Side-chain swaps in a minibinder against a PapB/FocB family regulator

The starting design was a 90-residue, three-helix minibinder modelled against a PapB/FocB family fimbrial expression transcriptional regulator from Escherichia.

Target: MQARYFELILELTPVYSERVIDALRDFLVMGVNRKEACFRNDVSLAYFSIVLKKFKHAESVVYKIHNNHAEDIDELPYIRRVFLTKKKTGEDRWI

Starting design: SDLFDEDDESGYYFLLAIAYVRAQPASSFSAEDIEALRRLIDRGERAAERQLRREGLADDPRARRIAERRYERAREIVERKDRERRREAQ

Structure prediction before any mutation:
């Protein structure tokens, strides 16, 4: 994966830890295997798997937007309605 | 879907919503939509603050700056969209 593309997708993720970002970059950009990327950056394999899934999902959303398939984004109705009005406790919901 | 969890601590849906907004024409948004997006950004920042604390990063200035810049950019996108919407309505 190109480094510039990685940085653009990363901007759409909730990943804020430099160690985790460096592990993702080592794996996705530099081609370092998963175990080594996690080990050298002090990131657990379990947590890395969670954030990698979020990164891949952000990619899929961008792909759908770019290819005029935005209607295929499963979260879109919830993004516009539920997140904008819903409280964490679920007391108020937008539908 | 089951992937859309109310208790999602990551806040990743908020940033994905902004990517969608960036790609849509300004005529797609009402004034109510713009206000809802402003509230979405505020909620996303709160979720990011909670995530920073859970991950032990609340006092990490680099992690805080990364989060702040993402939501600052999100606000710029929404405000630009609002300006475009208003101009097209004239």

The binder's first helix lay across a largely hydrophobic surface that included target Leu12, Val61, Leu76 and Ile79. Its second and third helices gathered around Tyr16, in a target loop. Every statement about binding here rests on a computed assessment of a predicted structure, with nothing measured. Each trial was made on the best design so far, called the reference, and compared with it.

1. Leucine went in place of binder Gln51 and threonine in place of Arg70. Both old residues had touched target Tyr16 and hydrogen-bonded to the nearby backbone, Gln51 at Pro14 and Arg70 at Thr13 and Val15. Predicted binding was much weaker. The binder could no longer be placed reliably, perhaps because those bonds had anchored it, though either swap could have been responsible.

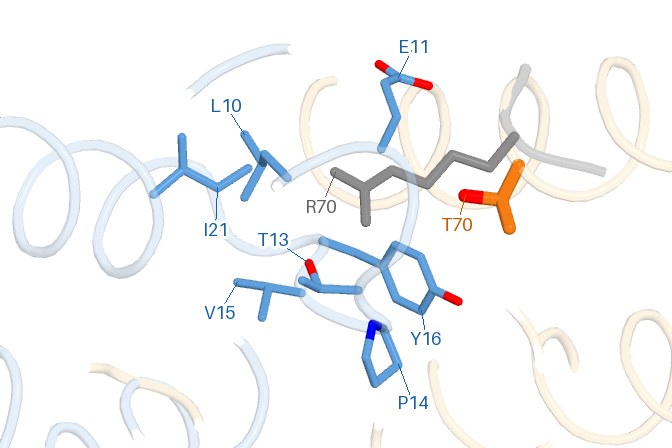
Threonine (orange) in place of Arg70 (gray), overlaid on the earlier pose, with target residues including Thr13, Val15 and Tyr16 in blue. Each close-up shows one of several predicted models, with close polar atoms joined by dashes; a bond that most other predictions lack is treated as absent in the text.

2. This trial put phenylalanine in place of Tyr20, which lay against target Leu76, and aspartate in place of Ala67, which met target Tyr16. Predicted binding fell sharply, and no dependable arrangement emerged. A carboxylate pressed against Tyr16 could have been costly, but so could the missing hydroxyl.

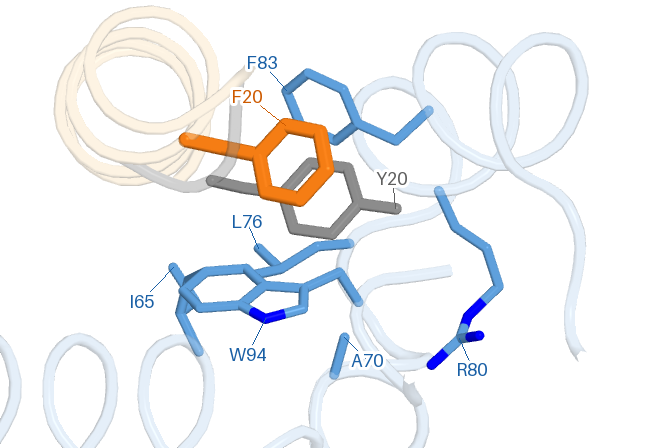
Phenylalanine in place of Tyr20, with target Ile65, Leu76, Arg80 and Phe83.

3. Two binder loops changed: asparagine replaced Asp8, which grazed target Lys54, and arginine replaced Leu57, which rested on target Ser17. The pair greatly reduced predicted binding. Asn8 had no lasting partner, while Arg57 kept Ser17 but sat near target Arg19, so repulsion between positive charges may have contributed.

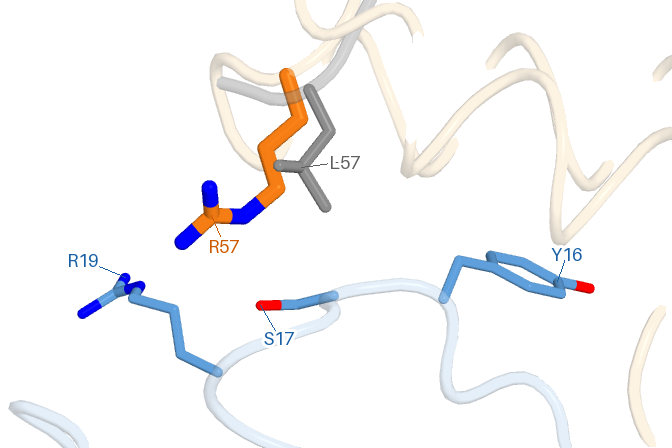
Arginine in place of Leu57, with target Tyr16, Ser17 and Arg19.

4. In the first helix, phenylalanine went in place of both Tyr12, which touched target Pro14 and His57, and Tyr13, which touched target Glu75. Predicted binding was much stronger, and this became the reference. Both rings kept their partners; Phe12 added target Thr13, Lys54 and Ala58, and Phe13 added Tyr78 and Ile79. Binder Tyr20 also reached Ile79. Removing the hydroxyls probably let the helix settle more closely, although neither swap was tested alone.

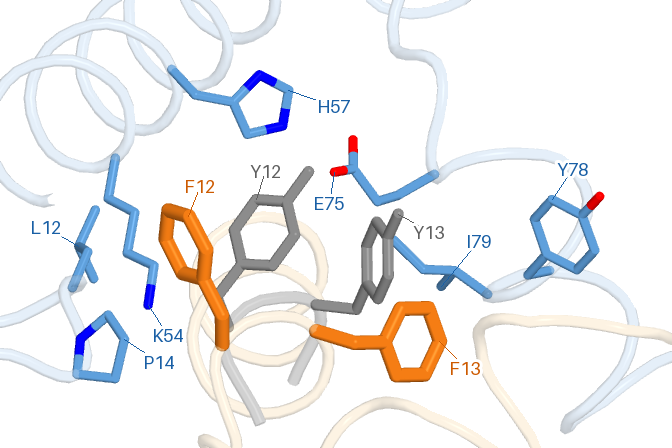
Phenylalanines in place of Tyr12 and Tyr13, with target Pro14, Lys54, His57, Glu75, Tyr78 and Ile79.

5. Leucine was tried in place of Ser10, a loop residue lying on target Pro14. Predicted binding dropped steeply. Leu10 made no consistent contact, although binder Asp8 gained a salt bridge to target Lys54 and binder Phe13 reached target Val82. The loop may have needed a small, polar residue to hold its shape.

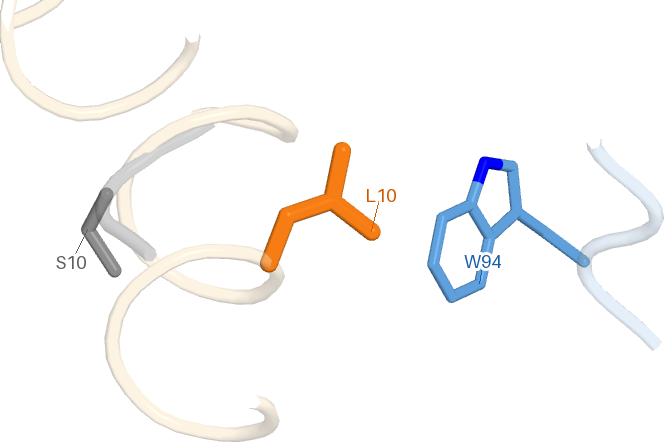
Leucine in place of Ser10, with the old binder overlaid on the new pose and target Trp94 drawn.

6. Glutamate replaced Arg39, a second-helix residue close to the similarly charged target Lys86. Predicted binding was reduced. The reversal might have been expected to create a salt bridge, but Glu39 found no regular partner, and the contacts did not explain the loss.

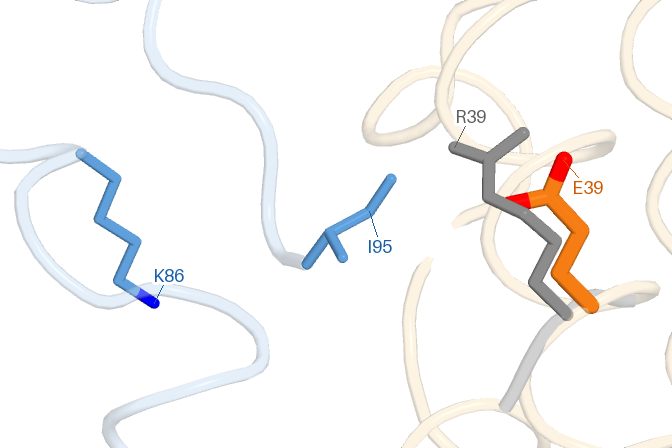
Glutamate in place of Arg39, with target Lys86 and Ile95.

7. Glutamate went in place of Asp8 and alanine in place of Gly11, two loop residues without persistent target contacts in the reference. The result was far weaker predicted binding. Glu8 touched target Pro14 and formed a salt bridge with Lys54, while Ala11 brushed Pro14 and Tyr16. The binder shifted, however: its Leu3 gained contacts, but Phe12 lost target Thr13 and Lys54, and Leu16 lost target Ala58. Unseating the first helix plausibly outweighed the gains.

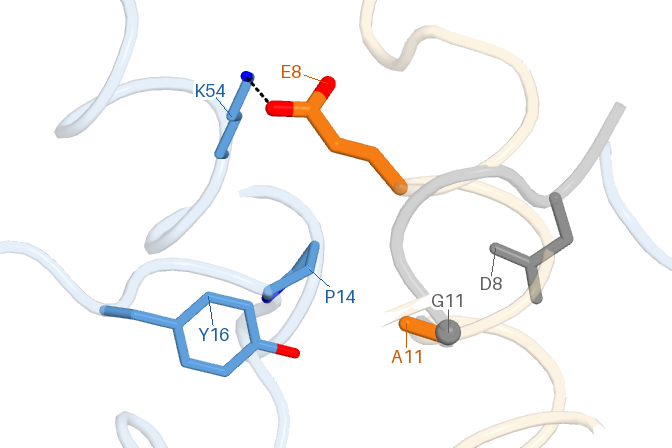
Glutamate in place of Asp8 and alanine in place of Gly11, with the old binder overlaid on the new pose beside target Pro14, Tyr16 and Lys54.

8. Leucine took the place of Ala19, which sat in the first helix against target Leu12. Predicted binding was greatly reduced. Leu19 kept that contact and added target Ile65, so the contacts alone gave no explanation; the larger side chain may have crowded a snug site.

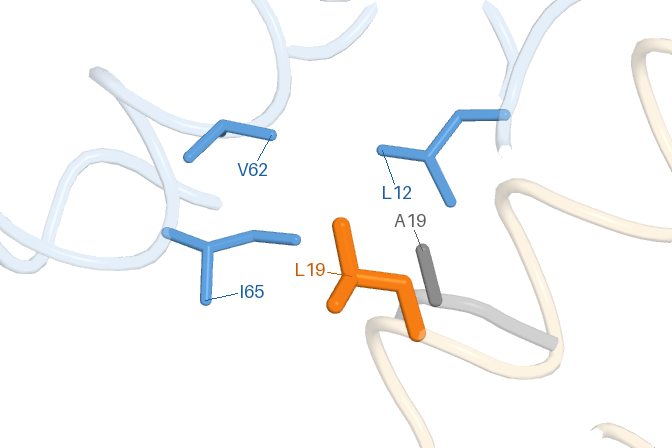
Leucine in place of Ala19, with target Leu12, Val62 and Ile65.

9. Near the binder's amino terminus, leucine replaced Asp2, which had formed a salt bridge with target Arg81. Predicted binding was essentially unchanged. Leu2 did not settle on the target, while binder Phe4 picked up target His57. The salt bridge was apparently dispensable or compensated for.

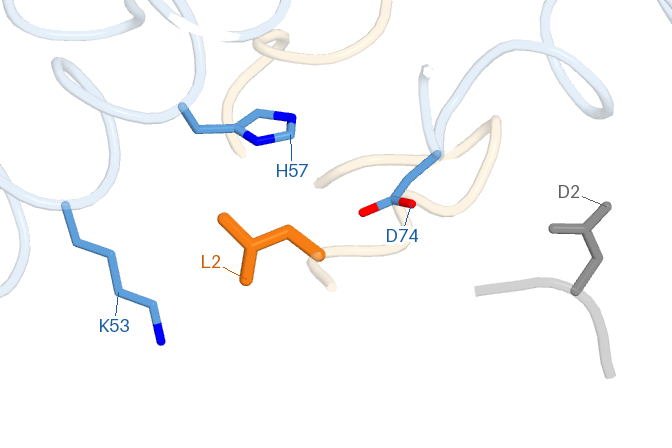
Leucine in place of Asp2, with the old binder overlaid on the new pose and target Lys53, His57 and Asp74 drawn.

10. Tryptophan went in place of Leu15, a first-helix residue touching target Leu12 and Thr13. Predicted binding became far weaker, and the binder's position was left uncertain. The bulky indole probably could not fit the space that leucine had filled.

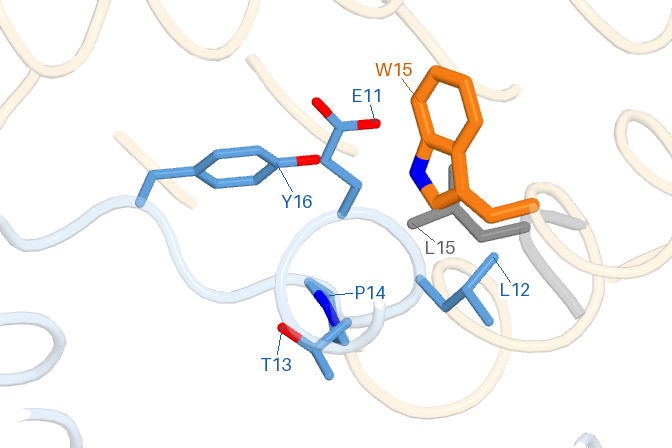
Tryptophan in place of Leu15, with target Leu12, Thr13, Pro14 and Tyr16.

11. Glutamine was put in place of Phe12, whose ring contacted target Thr13, Pro14, Lys54, His57 and Ala58. Predicted binding improved, and this design, still carrying Phe13, became the reference. Gln12 stayed against Thr13, Pro14 and Lys54 and hydrogen-bonded to the backbone of target Leu12 and Lys54. The pose shifted: binder Phe13 left target Glu75, Tyr78 and Ile79, while binder Ser1 reached Glu75 and Tyr78, and Leu3 met target Lys64. The amide likely helped by bridging two stretches of backbone, which a phenyl ring cannot do with hydrogen bonds.

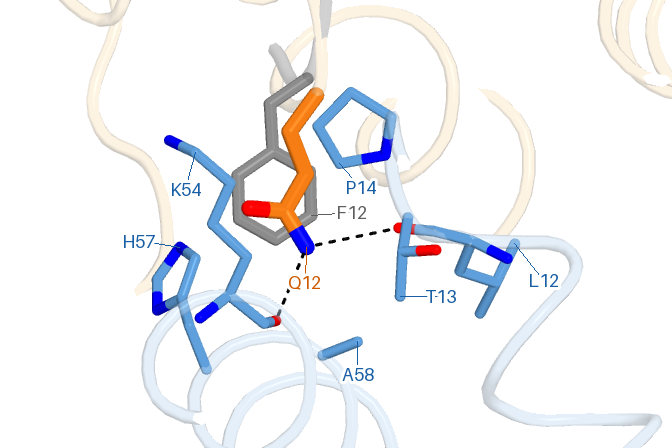
Glutamine in place of Phe12, with target Leu12, Thr13, Pro14 and Lys54.

12. Proline replaced Glu6 and arginine replaced Glu9 in the opening loop. Glu6 had hydrogen-bonded to target Tyr78, touched Phe83 and paired with Arg93, whereas Glu9 had no fixed partner. Predicted binding stayed about the same. Neither new residue engaged the target, and binder Leu3 and Phe4 lost contacts, but Asp2 gained a salt bridge to target Lys64. The loop seemed able to trade one set of contacts for another.

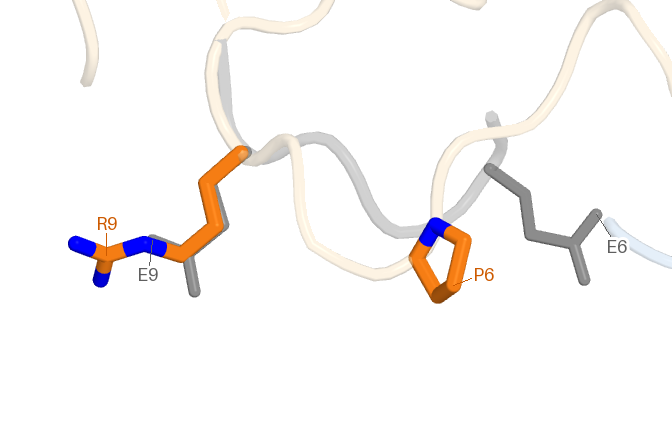
Proline in place of Glu6 and arginine in place of Glu9, with the old binder overlaid on the new pose and no target residue near enough to draw.

13. Valine went in place of Ala23, which only skimmed target Ile65 from the first helix. This left predicted binding about level. Val23 met Ile65 more fully, but binder Leu40 lost target Leu84, and the two effects may have cancelled.

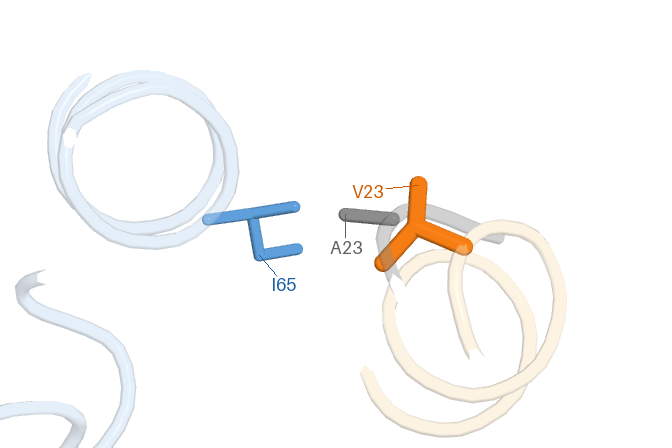
Valine in place of Ala23, with target Ile65.

14. In the second helix, leucine replaced Ala48, one of the residues surrounding target Tyr16. Predicted binding was weaker. Leu48 still touched the ring, but binder Gln51 no longer did, and binder Glu6 and Leu40 lost target Phe83 and Leu84, respectively. The extra bulk probably disturbed the fit around Tyr16.

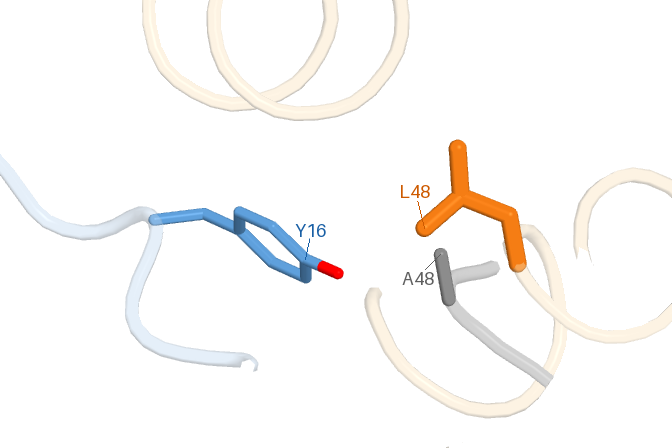
Leucine in place of Ala48, with target Tyr16.

15. Glutamine was tried in place of Leu40, which lay against target Phe83 and Leu84. There was little change in predicted binding. Gln40 kept Phe83 and hydrogen-bonded to its backbone. That bond and new first-helix contacts may have offset the loss of Leu84 and of binder Glu6's contact with Phe83.

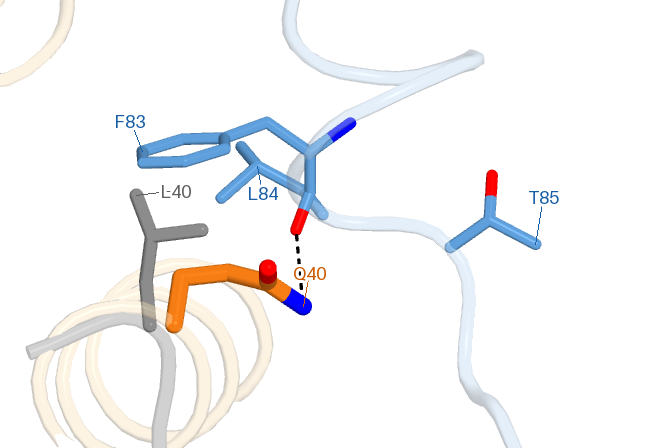
Glutamine in place of Leu40, with target Phe83, Leu84 and Thr85.

16. Leucine went in place of Phe13, by then resting on target Phe83, and lysine in place of Arg39, which had no stable contact. Predicted binding was effectively unchanged. Leu13 touched target Glu75, Lys39 remained free, and the binder shifted, exchanging several contacts elsewhere. An aromatic ring at position 13 therefore seemed unnecessary in this setting.

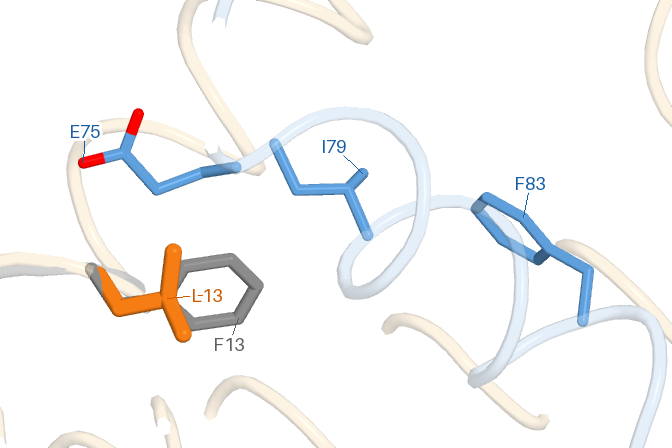
Leucine in place of Phe13, with target Glu75, Ile79 and Phe83.

17. Leucine replaced Phe29, a loop residue on target Leu76, and valine replaced Glu55, which hydrogen-bonded to target Tyr47 from the second helix. Predicted binding hardly moved. Both new side chains touched the same partners, though the hydrogen bond was gone, suggesting that nonpolar contact could suffice there.

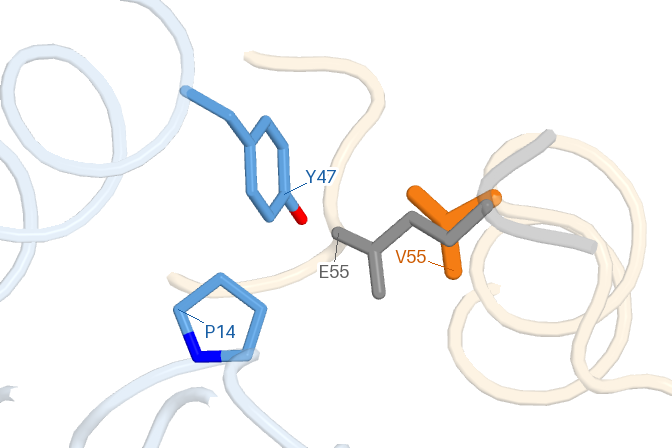
Valine in place of Glu55, with target Pro14 and Tyr47.

The best design came from trial 11, with glutamine in place of the original Tyr12 and phenylalanine in place of Tyr13. Its predicted binding was much stronger than that of the start, and its interface was modelled with confidence.

Final design: SDLFDEDDESGQFFLLAIAYVRAQPASSFSAEDIEALRRLIDRGERAAERQLRREGLADDPRARRIAERRYERAREIVERKDRERRREAQ

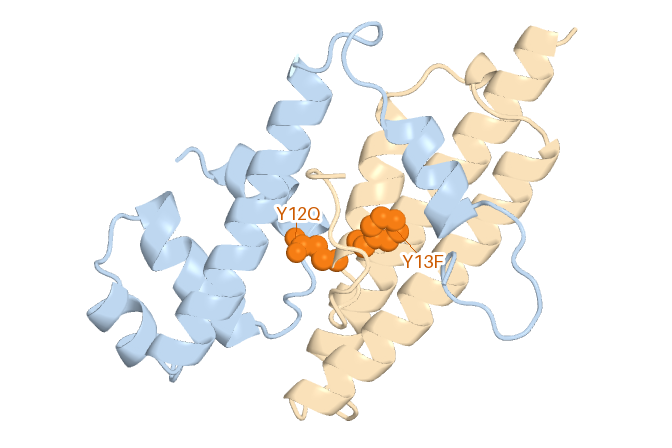
The final complex, with the target pale blue, the binder pale orange, and binder Gln12 and Phe13 as orange spheres.

Overall, the predictions favored a binder that held the target from Leu12 to Tyr16 along with the neighboring helices. Glutamine did best at binder position 12, bonding to the target backbone, and position 13 accepted a nonpolar phenylalanine or leucine. Binder Leu15, Leu16 and Ala19 covered target Leu12, while Tyr20 reached target Ile65, Leu76 and Ile79. Around target Tyr16, the favored design kept alanines at 48, 63 and 67, aliphatic side chains at 52, 57 and 66, and the polar Gln51 and Arg70, the latter bonding to the target loop's backbone.

The predictions disfavored added bulk at binder positions 10, 15, 19 and 48, and glutamate at 39. Paired swaps also cautioned against aspartate at 67, arginine at 57, changing Asp8 and Gly11 together, and removing both Gln51 and Arg70, without isolating a cause. Positions 2, 6, 9, 23, 29, 40 and 55 tolerated the swaps tried, with no clear gain in predicted binding.